# Mutations in a minibinder designed against endoribonuclease YbeY

The target is endoribonuclease YbeY, from a bacterium of the candidate phyla.

Target sequence: MPSAIMTIEFINHQEWGIDLKPFDPLIERLKEHVPFEQDGILNVIFVNDTYIQALNKAYRKIDAPTDVLSFNYQTDGHFSNLIGEIYISVDTAQKQAEAFHHSFSDELNKLFVHGFLHIHGHDHEYDEDYKMMHAIECEVLGGEI

Starting binder sequence: MREELRKIVEKRLPGIKPEKLEKVVDFIEEDATEEEYELIKLFSPALAKKAEKVGFKIKPYYR

Computed backbone of the complex, before any changes:
């Protein structure tokens, strides 16, 4: 019996096409390592550097692009079905893919998994949580960093 | 104006009940500055932050 049903919606809010097929096996592997605790909708939104820079300024007070921003919406279940949102800059992801010598698709996978784990309570506050998060990232992404 | 705002809220807060929707829209119209309204048109977290006043909770997590 499933314990929770989460719908992940991918939204392209920038001009370049995104191949979504690589995310299907990633999501299946994430389900094996991270039980989905909450019914609802998780949005994954692809944006450009200008868009994410404005978001970063508004919420982190840093007037610069970043690669990923994630938001955990702790609804009490009677307000909205939205669980969280992950914003990924394709511009920054492309630059990082080149810098790290892996494909654009690999970089998007990495940023998605990272944002997903943060929304599900895996943060960097404790050394043990960091090691656990990193181990899950490695397993799901096939061992590449 | 109000109808456009209602559509934004419905799109970004899926499953919101009509009475909550109207309270969120009322609060935005009454309380949001022009700058906040422009952010709300662009970003779901800006909407979520305003909705906290009427029962929506947000715990932002950043990279």
């Amino acid at each position: 019996m499933p314990s929770a049903i989460m719908t992940i919606e991918f939204i392209n809010h920038q001009e370049w096409g995104i191949d979504l097929k690589p995310f299907d096996p990633l999501i299946e592997r994430l389900k094996e390592h991270v039980p989905f605790e909450q019914d609802g909708i998780l949005n994954v939104i692809f944006v450009n550097d200008t868009y994410i820079q404005a978001l970063n300024k508004a919420y982190r007070k840093i007037d610069a692009p970043t690669d990923v921003l994630s938001f955990n919406y702790q609804t009490d279940g009677h307000f909205s079905n939205l669980i969280g949102e992950i914003y990924i800059s394709v511009d920054t992801a492309q630059k990082q893919a080149e810098a790290f010598h892996h494909s654009f698709s690999d970089e998007l996978n990495k940023l998605f998994v990272h944002g997903f784990l943060h929304i599900h309570g895996h943060d960097h506050e404790y050394d043990e949580d960091y090691k656990m998060m990193h181990a899950i990232e490695c397993e799901v992404l096939g061992g590449e960093i | 104006m109000r109808e456009e705002l209602r559509k934004i809220v419905e799109k970004r807060l899926p499953g919101i009940k009509p009475e909550k929707l109207e309270k969120v829209v009322d609060f935005i119209e009454e309380d949001a500055t022009e700058e906040e309204y422009e952010l709300i048109k662009l970003f779901s977290p800006a909407l979520a932050k305003k909705a906290e006043k009427v029962g929506f909770k947000i715990k932002p997590y950043y990279r």

All structures and binding outcomes here are computed predictions, with no measured affinities behind them.

## Round 1: F56->M

F56, in a binder loop, rests against the target's Y73, T75 and F79. With F56->M, computed binding is essentially unchanged, and the starting design remains the reference. Methionine keeps Y73 and F79 but loses T75, while binder K17 and I58 pick up target H78 and F71, respectively. A flexible hydrophobic chain seems able to stand in for the ring.

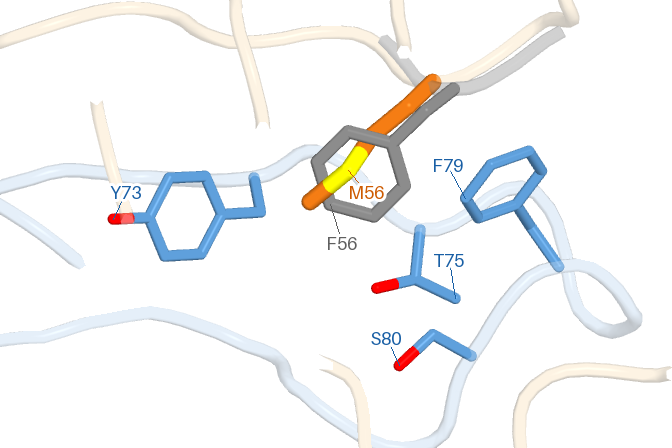
F56->M beside target Y73, T75, F79 and S80, with the old side chain in gray, the new one in orange and target residues in blue. Only one of the repeated predictions is pictured each time, with dashes for its possible hydrogen bonds; the description keeps to bonds found in a majority of the models.

## Round 2: R12->N

R12, in the binder's first helix, only grazes target L82. The mutation R12->N is predicted to diminish binding and is discarded. The model cannot place the mutant on the target with confidence. So faint an original contact does not explain this, though asparagine's poor fit to helices may contribute.

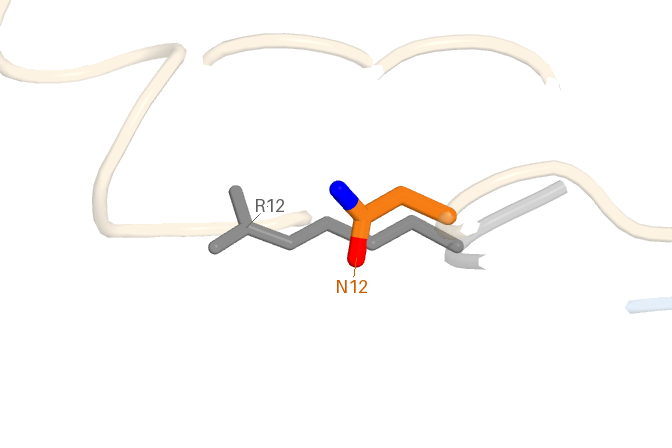
R12->N, with no target residue near enough to be drawn.

## Round 3: Y61->F

Y61 lies in the binder's strand, where it pairs backbone to backbone with target S70, makes a further hydrogen bond to that residue's backbone and touches target H118. After Y61->F the design is about as likely to bind, by the model, and the mutation is not kept. The backbone pairing survives, the extra bond goes, and the ring meets target S70, N72, H118 and H122. The hydroxyl appears dispensable, perhaps because broader ring contact offsets its loss.

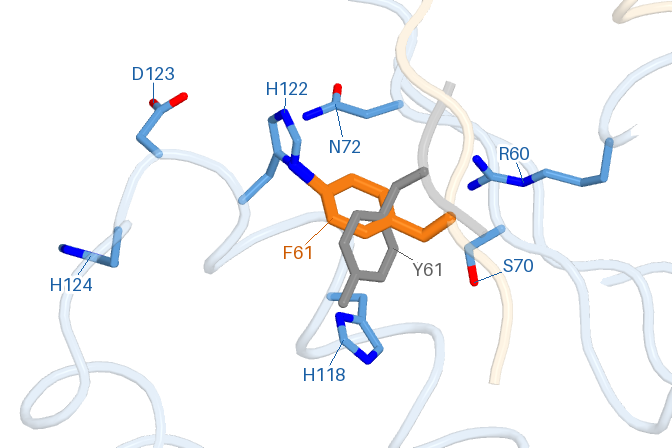
Y61->F among target residues including S70, N72, H118 and H122.

## Round 4: Y62->K

Just past the strand, binder Y62 lies against target Y59, R60, L69 and F71. Y62->K leaves computed binding about level and is not adopted. Lysine gives up those contacts, and the position instead forms a backbone hydrogen bond with target S70. Well connected as the tyrosine looks, its ring does not seem essential.

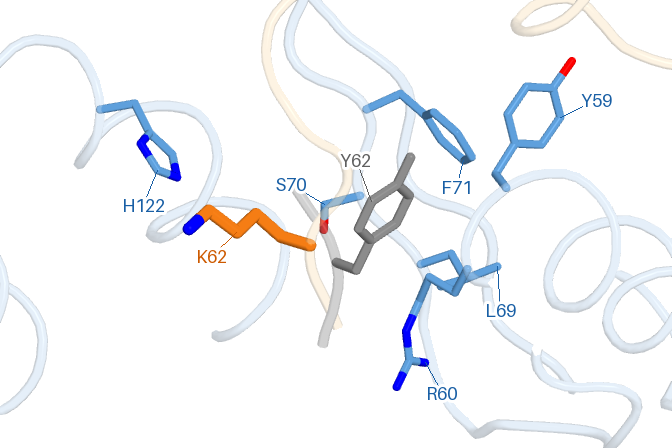
Y62->K near target Y59, R60, L69, S70 and F71.

## Round 5: F56->A

The mutation F56->A trims to a methyl group the binder side chain that touches target Y73, T75 and F79. The result is expected to be a weaker binder and is set aside. No reliable binding arrangement emerges. Since methionine is tolerated here, the likely requirement is enough hydrophobic bulk to reach the target's Y73 and F79 rings, which alanine lacks.

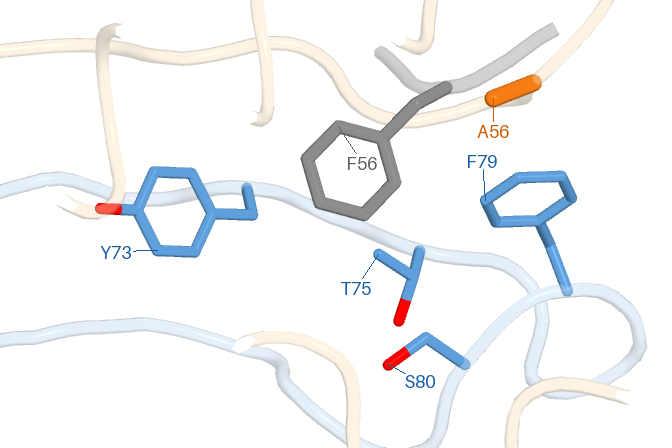
F56->A next to target Y73, T75, F79 and S80.

## Round 6: A46->K

A46, in the binder's fourth helix, takes part in a backbone hydrogen bond with target Y59. Computed binding goes down with A46->K, so alanine stays. The mutant's position on the target is uncertain, leaving no contacts to interpret. One plausible reason is that a charged amine is poorly accommodated by the largely nonpolar surface of target A58 and Y59.

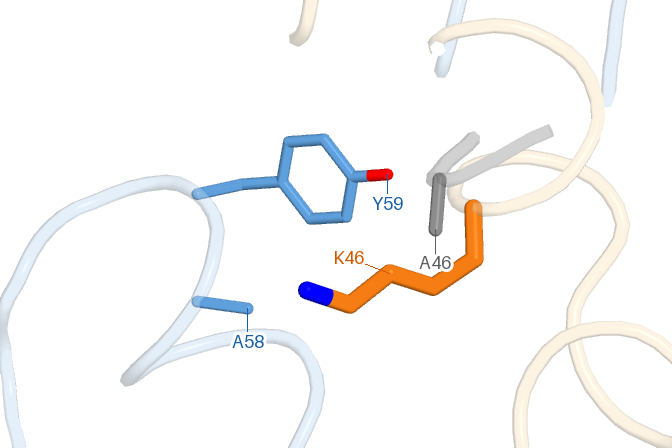
A46->K alongside target A58 and Y59.

## Round 7: A48->F

In the same binder helix, A48 sits against target Y73. A48->F makes the design less likely to bind, by the model, and is dropped. The prediction yields no trustworthy complex. Where a methyl group already reaches the target's ring, there is probably too little room for a phenyl group.

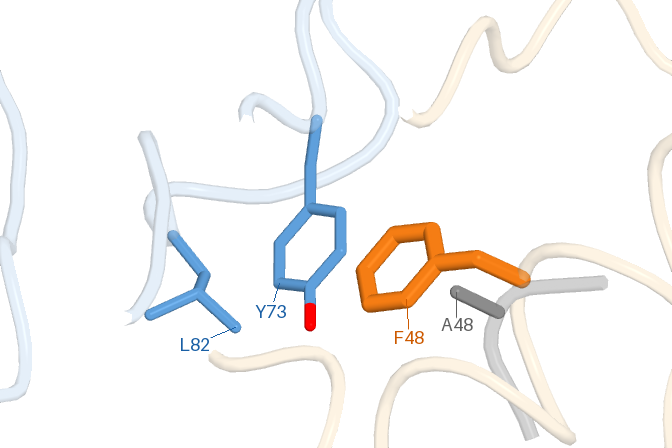
A48->F with target Y73 and L82.

## Round 8: P60->V

P60, in the binder's strand, contacts target F71. P60->V has no clear effect on predicted binding, and the starting design is still the best design so far. Valine touches both Y59 and F71 on the target. Elsewhere, binder K17, K49 and I58 gain contacts while L13, P14 and R63 lose some. A compact nonpolar side chain appears sufficient, without a particular need for proline's ring.

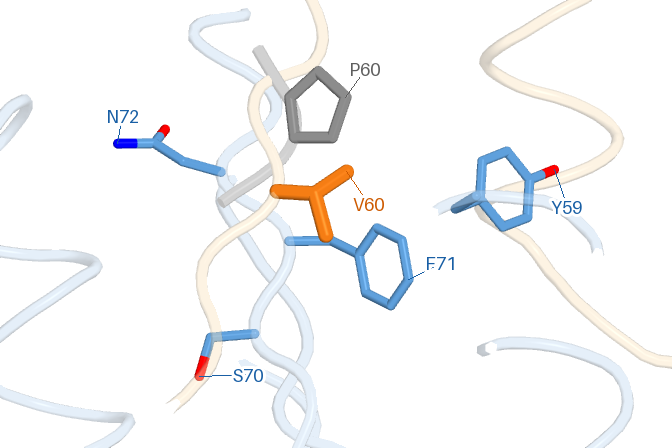
P60->V near target Y59, S70, F71 and N72.

## Round 9: A46->L

A46->L places a branched hydrocarbon side chain where the binder's alanine offers a backbone hydrogen bond with target Y59. The mutation is predicted to boost binding greatly, and this becomes the best design so far.

Leucine lies against target A58 and Y59. Binder K49 and I58 also come to rest on that tyrosine, and binder K17 forms a backbone hydrogen bond with target F79. The backbone bonds from binder positions 45 and 46 to target Y59 disappear, as do the links from binder L13 and P14 to target S80. Burying more nonpolar surface around target Y59 probably outweighs these losses. The contrast with lysine suggests that the site rewards hydrophobic character more than length alone.

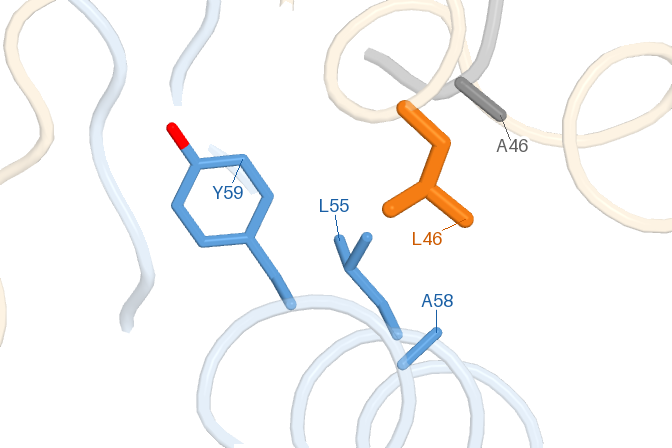
A46->L beside target L55, A58 and Y59.

## Round 10: P14->K

In the design now carrying L46, the loop residue P14 touches target I41 and L82 and shares a backbone hydrogen bond with target N81. Computed binding holds roughly steady with P14->K, which is not carried forward. Lysine retains I41 and the backbone bond, loses L82 and forms a salt bridge with target E9. Farther off, binder Y61 gains target H114, Y62 gains target Y59, and R63 loses target L111. The new charge pair may simply make up for lost packing, since exposed salt bridges often contribute little.

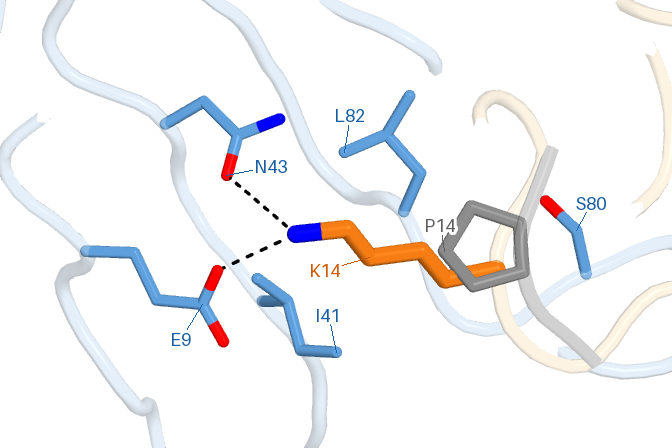
P14->K with target E9, I41, N43, S80 and L82.

## Round 11: I8->L

I8, in the binder's first helix, has no persistent contact with the target. I8->L is expected to bind about as well as the best design so far, and isoleucine is retained. Leucine likewise stays clear of the target, although binder V54 gains target F79 and binder I58 loses target Y59. A neutral result is consistent with exchanging similar side chains away from the interface.

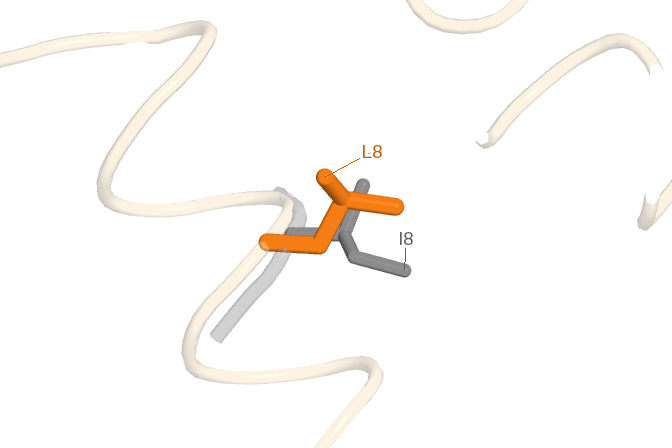
I8->L, with no target residue close enough to appear.

## Round 12: S44->Y

S44, at the start of the binder's fourth helix, forms a hydrogen bond with target E85. With S44->Y, computed binding goes down sharply, and the mutation is rejected. Tyrosine loses that bond and only brushes target Y51 and Y87, while binder L46 comes away from target A58. Binder R12 gains a salt bridge with target E85 and a hydrogen bond with target Y87, but these do not compensate. The large ring probably disturbs the seating of the helix, whose first turn serine may also help to stabilize.

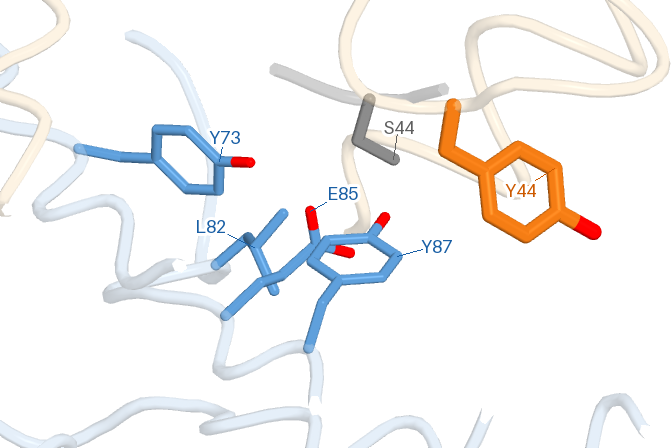
S44->Y near target Y73, L82, E85 and Y87.

## Round 13: P45->Y

The next binder residue, P45, nestles among target L55, Y59, F71 and Y87. P45->Y leaves the design far less likely to bind, by the model, so proline stays. No dependable placement is found for the mutant. This hydrophobic pocket probably fits proline's compact ring too closely to admit tyrosine, and proline is also well suited to the first turn of a helix.

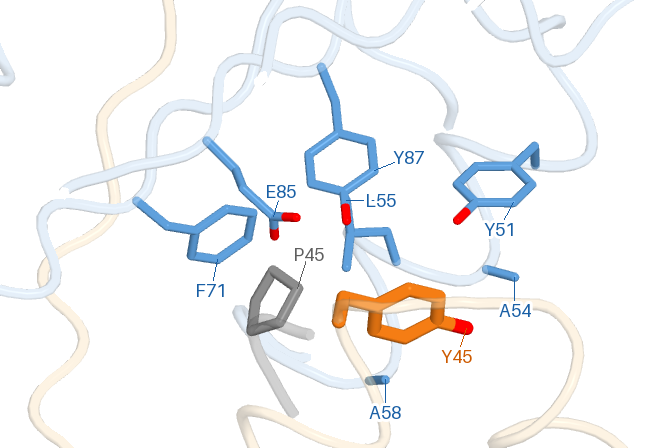
P45->Y among target residues including L55, F71 and Y87.

## Round 14: F56->M

F56->M is now made in the L46 background, where binder F56 touches target Y73 and F79. The mutant is expected to be a stronger binder and becomes the best design so far. Methionine keeps the same partners, and the only added contact is between binder Y61 and target S70, so the contacts do little to explain the gain. A flexible chain may fit better in the interface as L46 has rearranged it. Because the same mutation is neutral in round 1, its benefit appears to depend on the background.

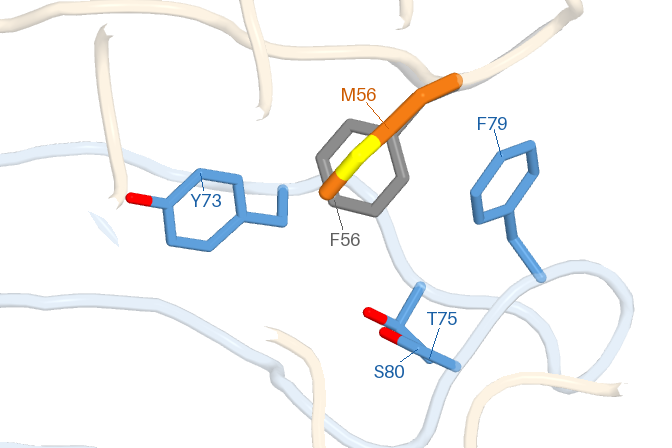
F56->M with target Y73, T75, F79 and S80.

## Round 15: R63->W

In the design with L46 and M56, the terminal R63 contacts target D67, V68, L111 and H114. It forms a salt bridge with D67 but also lies near the positive charge of target K110. R63->W is predicted to diminish binding and is not kept. Tryptophan retains V68, L111 and H114 but loses D67 altogether. Binder Y61 also loses its packing against target S70, while V54 gains target F79. The salt bridge seems worth more than relief from the nearby like charge.

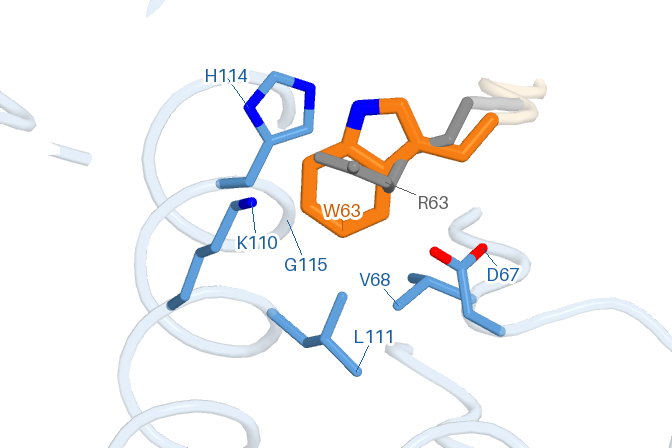
R63->W among target residues including D67, V68, K110, L111 and H114.

## Round 16: I58->P

I58, in the loop leading into the binder's strand, touches the target's aromatic Y59, F71 and Y73. Computed binding goes down after I58->P, and isoleucine remains. Proline reaches only Y73. Binder K57 gains a backbone hydrogen bond with target Q74, but binder Y61 no longer rests against target S70. Proline is probably too short to span the aromatic cluster, and its rigid backbone may also shift the strand.

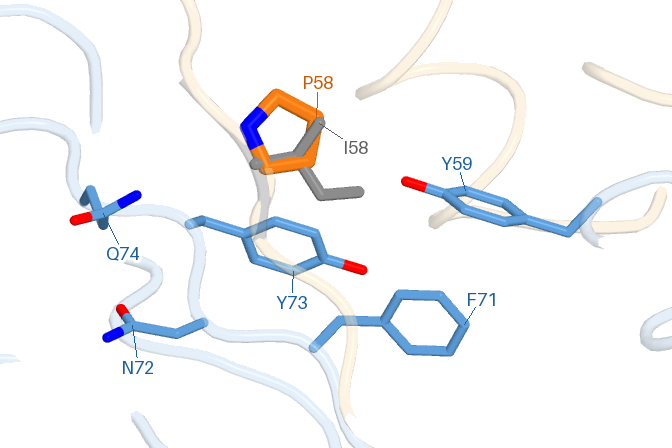
I58->P beside target Y59, F71, N72, Y73 and Q74.

## Round 17: F43->Y

F43, in the loop before the binder's fourth helix, lies on the target helix bearing Y51, A54 and L55. F43->Y adds only a hydroxyl group. The mutant is expected to be a much weaker binder and is discarded. Its ring keeps the same partners, but binder L39 loses target A58, and binder I58 loses target Y59 and F71. New contacts from binder A51 to target F79 and from binder Y61 to target N72 do not offset this. Accommodating the hydroxyl may displace the binder and loosen its hydrophobic packing elsewhere.

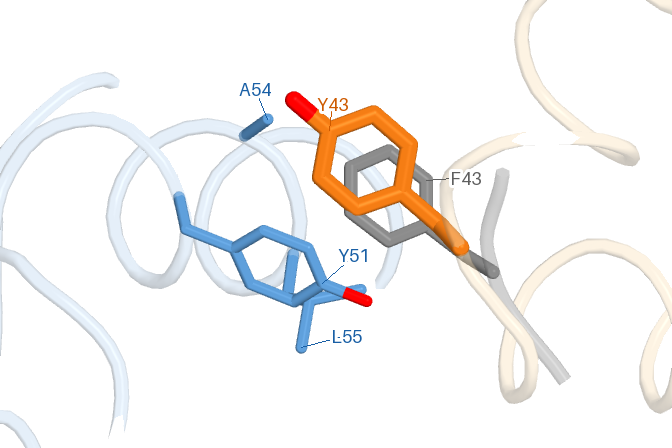
F43->Y against target Y51, A54 and L55.

## Round 18: P45->E

P45->E puts a carboxylate at the binder position enclosed by target L55, Y59, F71 and Y87. By the model, this design is far less likely to bind, and it is not retained. The predicted complex is too uncertain to supply contacts. Burying a charge among nonpolar groups is costly, and nearby target E85 may repel it. Together with the tyrosine result, this suggests that the pocket needs a side chain that is both compact and nonpolar.

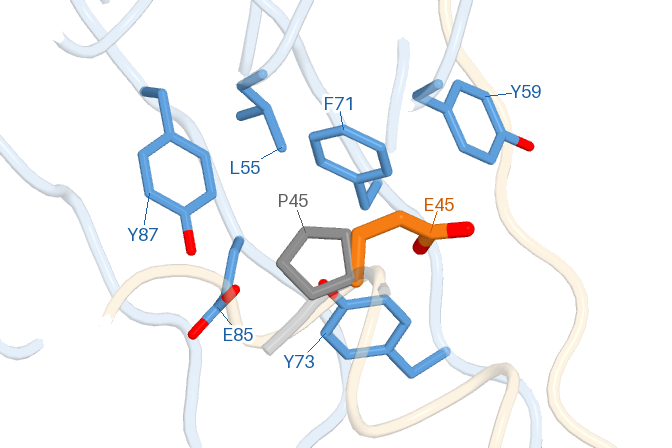
P45->E among target L55, Y59, F71, Y73, E85 and Y87.

## The final design and what YbeY asks of a binder

The best design overall combines A46->L and F56->M. It is predicted to bind far better than the starting design, and its interface is modelled with confidence.

Final binder sequence: MREELRKIVEKRLPGIKPEKLEKVVDFIEEDATEEEYELIKLFSPLLAKKAEKVGMKIKPYYR

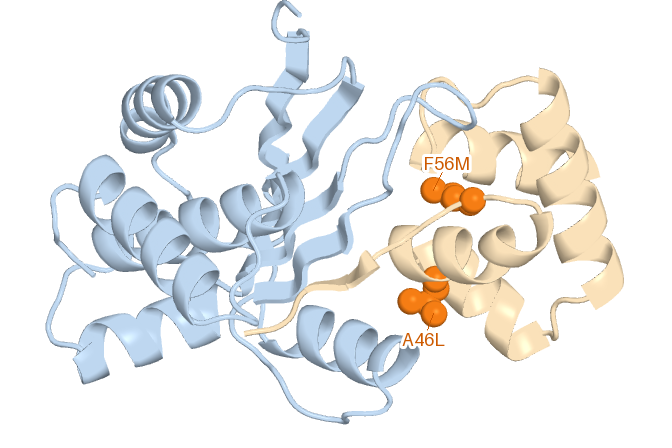
The whole final complex, with the target in pale blue, the binder in pale orange and the side chains that differ from the start as orange spheres.

The predictions favor close hydrophobic packing over the target surface formed by Y51, A54, L55, A58, Y59, F71 and Y87. On the binder, this means phenylalanine without a hydroxyl at 43, compact proline at 45, leucine at 46 and isoleucine at 58, with a small serine at 44. Toward target Y73 and F79, they favor little bulk at binder position 48 and a substantial hydrophobic side chain at 56, preferably methionine once L46 is present.

The binder's strand adds backbone hydrogen bonds from K59 and Y61 to target N72 and S70. Side chains seem more negotiable here, as binder positions 60, 61 and 62 each tolerate the substitution tried, as do 8 and 14 elsewhere. Arginine is favored at binder position 63, where it pairs with target D67, and over asparagine at 12, for reasons the contacts leave unclear.

The changes the predictions disfavor on the binder are glutamate at 45 or lysine at 46, large rings at 44, 45 or 48, a hydroxyl on the ring at 43, and shorter side chains at 56 or 58. For this target, modelled binding is best served by nonpolar side chains sized to the space available.